Q: The target is the ribosomal protein S18 acetylase RimI-like enzyme from Methylobacteriaceae.

Target sequence: MHRRPEGEEDAPFLFALHAADHGATFSMLPPPLRDLLLRQTFDGKRLTYRVRYPDARWEILEADGAPIGRIVTDRGARGLTLIDIALLPERRGRGLGARLIAETMDEARAAGLPLHLTVAADNPGARRLYERLGFVPGQATELHTELVWTPPAAPGA

Starting nanobody: QVQLVESGGGLVQPGGSLRLSCAASGFSISNYLMNWYRQVPGQGLEWVTSIGPDGSPYYADSVKGRFTVSRDNPKSTVSLQMNSLKPEDTGVYYCMAINMLDLSEKHWGQGTQVTVSS

The two are predicted to dock like this:
């Protein structure tokens, strides 16, 4: 599995990934309205992330020469933030997500920084995974919980 | 606590009118797609209407011209004016909200009964 910077040519893949993740949200709507809303939310999410995290790293995940997912990370004053991680449906359930989290945790460890993320309340599986990896719950709303992982102190550091 | 509560349902004769209301508490509806669905006896859920954050309304063909959806963002409410009601409009009407900035966030109301009967 290989990571590369996102380019403009990735927009069709990223839209397909968005539609795969969120198509069910609009599945009870007529197809023209569903497609309109998927496009609007795709464009809006990209704009919101660009405004909120102007220096974030946007990376495409590749396997066998083809894009399979996306990861977005930001390095800020409080440490690293995993903003978004998504895989094509056919690539899920194979440990790739956990591997990407571990790679991001390794980056945080190398930098001596904590790693932050937010998990939705309706995703208890992801929350259990992060807690098993050593993330600690922080602030929560009814809808989201912040989690933080602090790398172990290096010997003699 | 985040909650949607529908009201305004009841019994009405064919050709009559009802106005449904959906009140949101614990959140602002400003960035939400607001939706009405109905559960018709013997059938699954049927989409009735949606209204976007910008106020753009969308209607199922079966209700177009008879129903009008509106939103009042400061009051966090959505209204459904239902005119020229038919027996086929009988069902439980549910308000549903989708956060257009976070599509994993959806909220359903408990429903309000509309019965159109002579």
């Amino acid at each position: 599995m290989h990571r590369r910077p996102e380019g403009e040519e990735d927009a069709p893949f990223l839209f397909a990934l968005h539609a795969a993740d969120h198509g069910a949200t609009f599945s009870m709507l007529p197809p023209p309205l569903r497609d309109l809303l998927l496009r609007q939310t795709f464009d809006g999410k990209r704009l919101t992330y660009r405004v909120r995290y102007p220096d974030a790293r946007w990376e495409i995940l590749e396997a066998d020469g083809a894009p399979i997912g996306r990861i977005v990370t930001d390095r800020g004053a409080r440490g690293l933030t995993l903003i978004d991680i998504a895989l094509l449906p056919e690539r899920r359930g194979r440990g790739l997500g956990a591997r990407l989290i571990a790679e991001t945790m390794d980056e945080a460890r190398a930098a001596g920084l904590p790693l932050h993320l937010t998990v939705a309340a309706d995703n208890p599986g992801a929350r259990r995974l992060y807690e098993r990896l050593g993330f600690v719950p922080g602030q929560a709303t009814e809808l989201h919980t912040e989690l933080v992982w602090t790398p172990p102190a290096a010997p003699g550091a | 606590q985040v909650q949607l509560v529908e009201s305004g349902g009841g019994l009405v004769q064919p050709g009559g009118s009802l106005r449904l209301s959906c009140a949101a508490s614990g959140f602002s509806i400003s960035n939400y797609l607001m939706n009405w669905y109905r559960q018709v006896p013997g059938q699954g859920l049927e989409w009735v209407t949606s209204i976007g954050p910008d106020g753009s309304p969308y209607y199922a063909d079966s209700v177009k011209g008879r129903f009008t959806v509106s939103r009042d963002n400061p009051k966090s409410t959505v209204s459904l004016q239902m005119n020229s009601l038919k027996p086929e409009d009988t069902g439980v009407y549910y308000c549903m909200a989708i956060n257009m900035l976070d599509l994993s966030e959806k909220h359903w109301g408990q429903g309000t009964q509309v019965t159109v009967s002579s």

A: All structures and outcomes here are computed predictions, so real binding may differ.

Q: Numbering each chain sequentially, how does Ile98→Tyr in the binder's CDR3 alter the interaction?

A: The predicted interaction is greatly diminished. Ile98 rests against the target's Thr25 and Phe26, whereas the mutant cannot be placed reliably. The aromatic ring may be too bulky there.

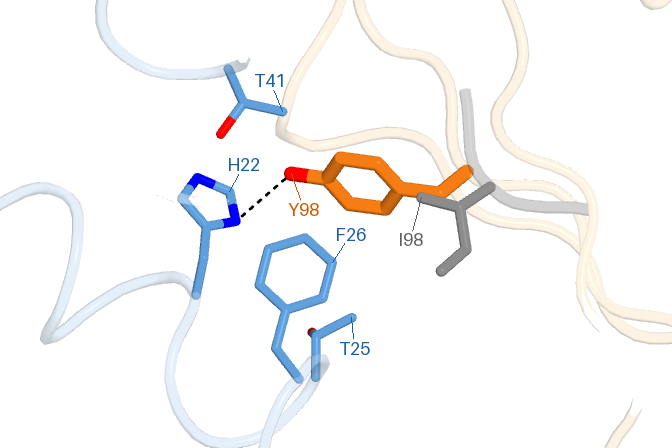
Ile98→Tyr, with the old side chain gray, the new one orange, and target His22, Thr25, Phe26 and Thr41 blue. Here and below, any dashes link polar atoms that lie close in one sampled model; a bond that most other predictions lack is treated as absent in the text.

Q: Does Ile98→Val with Ser104→Asn, both in CDR3, enhance affinity over the incumbent?

A: No, predicted affinity is comparable, so neither is kept. The smaller valine retains target Thr25 but loses Phe26, while position 104 stays peripheral. New contacts elsewhere, including binder Leu33 with target Phe26, may compensate.

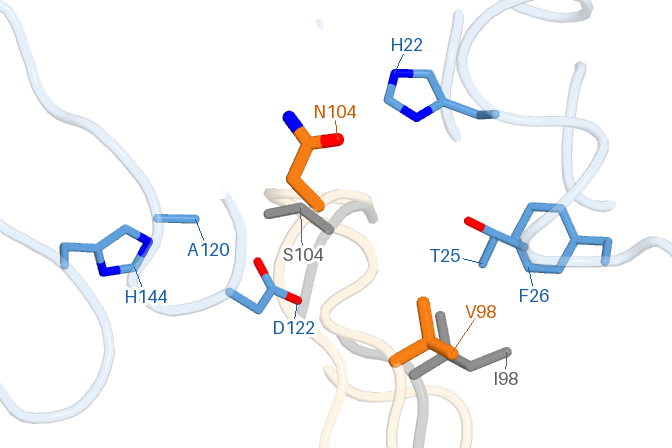
Ile98→Val and Ser104→Asn, with target Thr25, Phe26, Ala120 and Asp122.

Q: Is Leu33→Pro in CDR1 likely to make the binder stickier?

A: No, it is predicted to be far less sticky. Binder Leu33 lies against target Leu37, and with proline no dependable binding arrangement emerges. Proline may both remove that hydrophobic contact and distort the backbone.

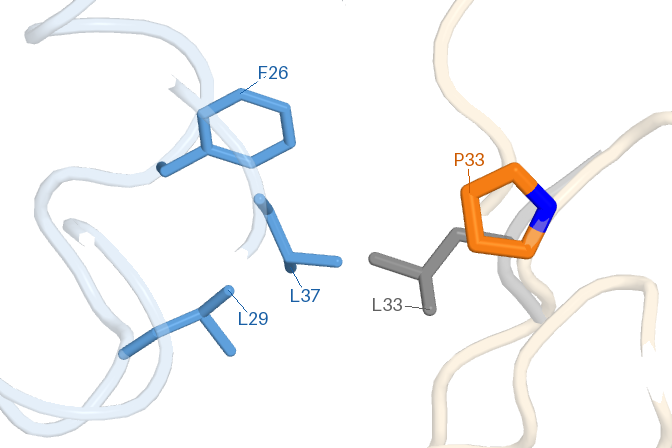
Leu33→Pro laid onto the earlier design's pose, with target Phe26, Leu29 and Leu37.

Q: Would the CDR3 mutant with Met100→Leu and Glu105→Asp bind less well than the incumbent?

A: No, it is predicted to bind better, and it becomes the incumbent. Leu100 meets target Phe26, Leu37 and Thr41 as methionine does, and Asp105 keeps target Leu143. Binder Leu103 loses a backbone hydrogen bond to target Thr25. These contacts don't explain the gain, and neither mutation can be credited alone.

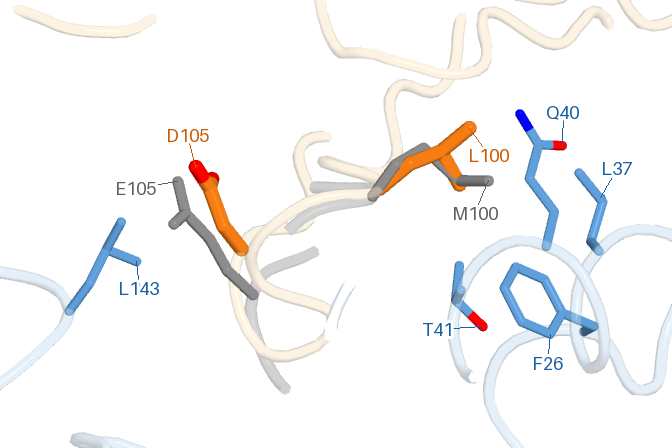
Met100→Leu and Glu105→Asp, with target Phe26, Leu37, Thr41 and Leu143.

Q: What does Ser56→Thr in CDR2 do to the interaction?

A: It leaves the modelled interaction essentially unaltered. Neither side chain makes lasting contact with the target, so the extra methyl group probably has nothing to engage. Serine stays.

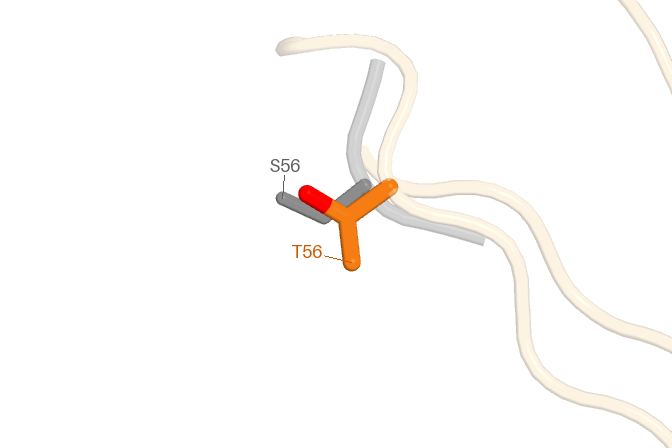
Ser56→Thr, with no target residue close enough to draw.

Q: Does combining Tyr58→Val in CDR2 with Asp105→Thr in CDR3 enhance affinity?

A: No, predicted affinity is sharply diminished. Tyr58 covers the target's helical Leu33 and Leu36, while valine only grazes Gln40. Thr105 just brushes target Asp122 and Leu143. The binder shifts, and its Leu100 and Leu103 lose target Leu37 and Phe26, respectively. Either mutation could be responsible.

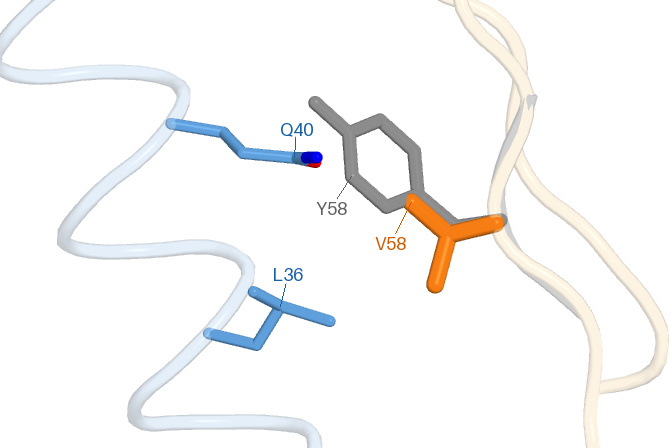
Tyr58→Val, with the old binder laid onto the new pose, beside target Leu36 and Gln40.

Q: Is the binder likely to be stickier with Leu33→Gly in CDR1?

A: No, the prediction is far less sticky, with no reliable placement. Glycine has no side chain to offer target Leu37. Together with the proline result, this suggests that leucine's nonpolar bulk or its backbone preference matters here.

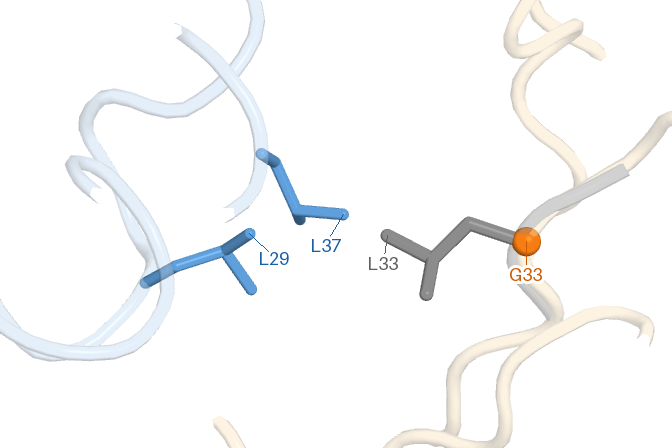
Leu33→Gly laid onto the earlier design's pose, with target Leu29 and Leu37.

Q: Would Ser50→Thr in CDR2 plus Leu100→Ile in CDR3 bind less well?

A: Yes, much less well in the prediction. Position 50 trades glancing contacts with target Leu29 and Leu33 for equally faint ones with Leu37 and Gln40. Ile100 meets target Gly44 instead of Phe26, Leu37 and Thr41, and binder Ile98 loses target Thr25. Branching next to the backbone may fit poorly, though both mutations introduce it.

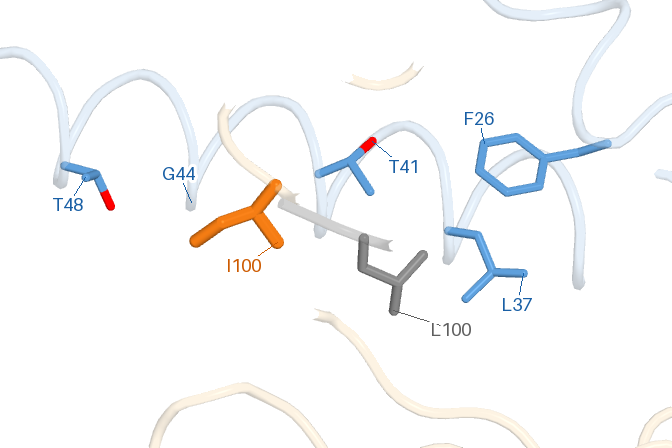
Leu100→Ile, with target Phe26, Leu37, Thr41 and Gly44.

Q: How does Leu103→Asn in CDR3 change the interaction?

A: The computed interaction is greatly diminished. Leu103 nestles among target His22, Phe26 and Thr41, while the mutant finds no convincing position. Asparagine is similar in size but polar, so this spot probably needs a hydrophobic side chain.

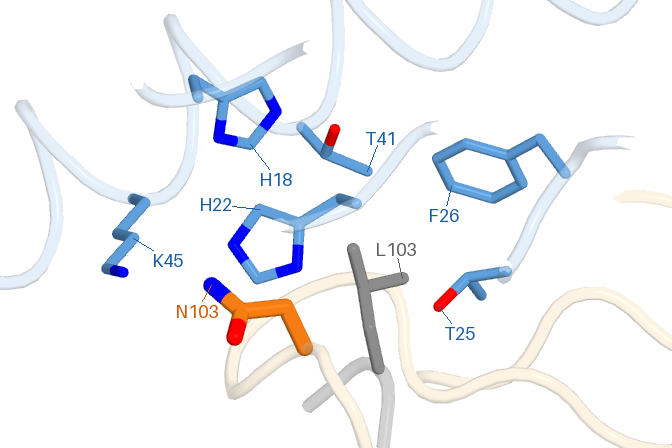
Leu103→Asn, with target His22, Thr25, Phe26 and Thr41.

Q: Does the CDR3 mutant Asp105→Lys show enhanced affinity?

A: No, predicted affinity is diminished. Lysine still touches target Leu143. The binder gains hydrogen bonds to target Met28 and Thr25, but its Trp47 loses target Leu29 and its Ile98 loses target Thr25. The charge reversal may be unfavorable, though these mixed changes leave the cause unclear.

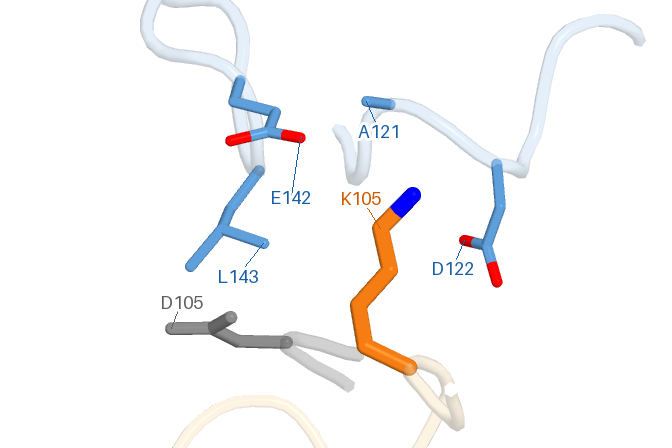
Asp105→Lys, with target Asp122, Glu142 and Leu143.

Q: Are Leu100→His and Ser104→Asn in CDR3 likely to make the binder stickier?

A: No, it is expected to be far less sticky, and its placement becomes uncertain. Leu100 sits against target Phe26, Leu37 and Thr41, whereas Ser104 only skims the surface. Polar histidine plausibly suits that largely hydrophobic patch poorly, although its effect is not isolated.

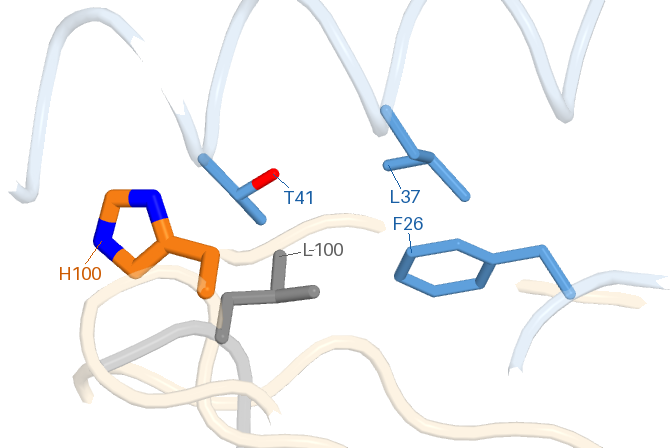
Leu100→His, with target Phe26, Leu37 and Thr41.

Q: Would the CDR2 mutant Gly52→Leu bind less well than the incumbent?

A: No, it is predicted to bind better and takes over as incumbent. Gly52 has no persistent contact, while leucine lightly touches target Leu36 and Leu37. Binder Lys106 also gains a hydrogen bond to target Thr25. Extra hydrophobic coverage and that bond may both help.

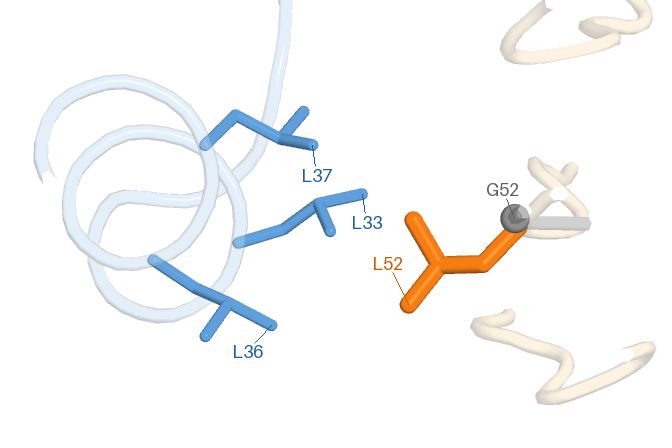
Gly52→Leu, with target Leu33, Leu36 and Leu37.

Q: How does Asp102→Gly in CDR3 alter the interaction?

A: The predicted interaction is diminished. Asp102 hydrogen-bonds to target His144, and glycine gives up that contact. The bond from binder Lys106 to target Thr25 goes too, and new contacts elsewhere apparently fail to compensate.

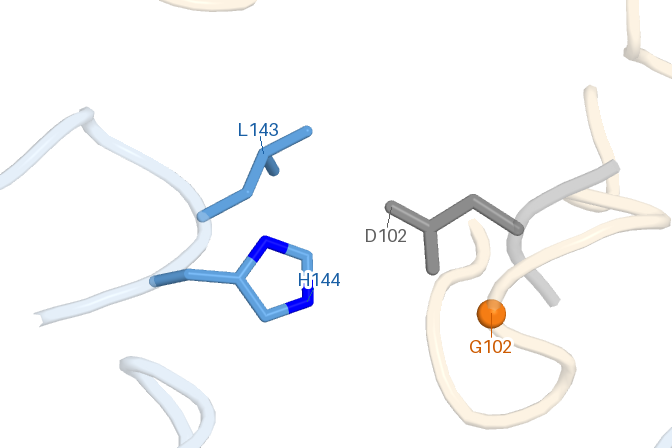
Asp102→Gly, with target Leu143 and His144.

Q: Does Ser50→Arg in CDR2 with Leu103→Val in CDR3 enhance affinity?

A: No, computed affinity falls steeply, and no trustworthy complex emerges. Arginine may crowd target Leu29 and Leu33, which Ser50 only brushes. Valine may be too short to reach target His22, Phe26 and Thr41 as Leu103 does. The two effects cannot be separated.

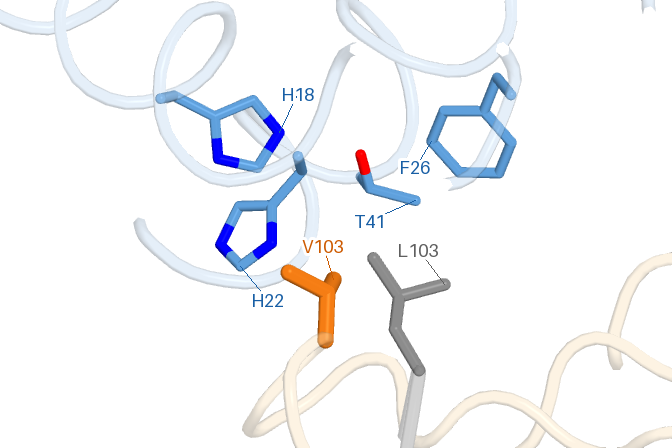
Leu103→Val, with target His22, Phe26 and Thr41.

Q: Is Leu52→Ser in CDR2 plus Leu100→Val in CDR3 likely to be stickier?

A: No, it is modelled as far less sticky. Ser52 loses the light contact with target Leu36 and Leu37. The binder sits differently, with Val100 against target Gly44 and Lys45, away from the Phe26 patch. This echoes the Ile100 mutant, though again two mutations are involved.

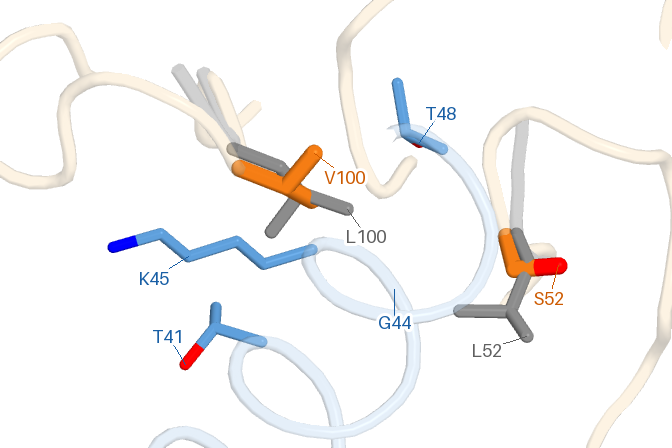
Leu52→Ser and Leu100→Val, with the old binder laid onto the new pose, and target Thr41, Gly44 and Lys45.

Q: Would Asp102→Glu with Ser104→Asn, both in CDR3, bind less well?

A: No, it is predicted to bind about as well, so the incumbent stays. Glu102 keeps the hydrogen bond to target His144 and also leans against it, suggesting that either acid serves. Asn104 remains peripheral. Elsewhere, the binder gains contacts with target Met28, while its Lys106 lets go of target Thr25.

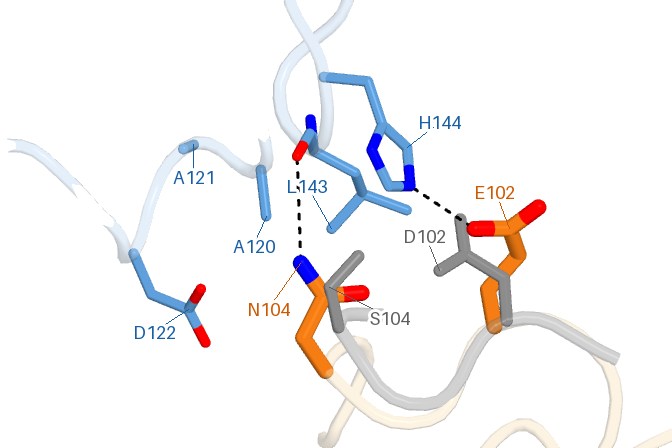
Asp102→Glu and Ser104→Asn, with target Ala120, Asp122, Leu143 and His144.

Q: Which design is best overall?

A: The one carrying Gly52→Leu, Met100→Leu and Glu105→Asp. It has a confidently modelled interface and is predicted to bind far better than the starting nanobody.

Final sequence: QVQLVESGGGLVQPGGSLRLSCAASGFSISNYLMNWYRQVPGQGLEWVTSILPDGSPYYADSVKGRFTVSRDNPKSTVSLQMNSLKPEDTGVYYCMAINLLDLSDKHWGQGTQVTVSS

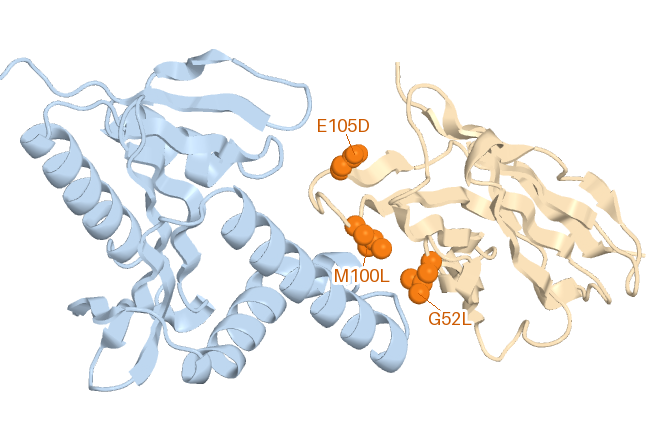
The final complex, with the target pale blue, the binder pale orange and the side chains that differ from the start as orange spheres.

Q: What does this target want from a binder?

A: The predictions favor a well-fitted hydrophobic face. Binder Ile98, Leu100 and Leu103 gather around target Phe26. Binder Leu33, Tyr58 and, more lightly, Leu52 cover the target's helical leucines, while framework Tyr37, Leu45 and Trp47 meet the target loop from Met28 to Pro30. Around that face, they favor an acid at binder position 102 for target His144, and aspartate over lysine at 105, with Lys106 bonding to target Thr25.

They disfavor tyrosine at binder position 98, proline or glycine at 33, glycine at 102 and asparagine at 103. Isoleucine, valine or histidine at 100, valine at 58 or 103, and larger residues at 50 also look risky, though that evidence comes only from double mutants.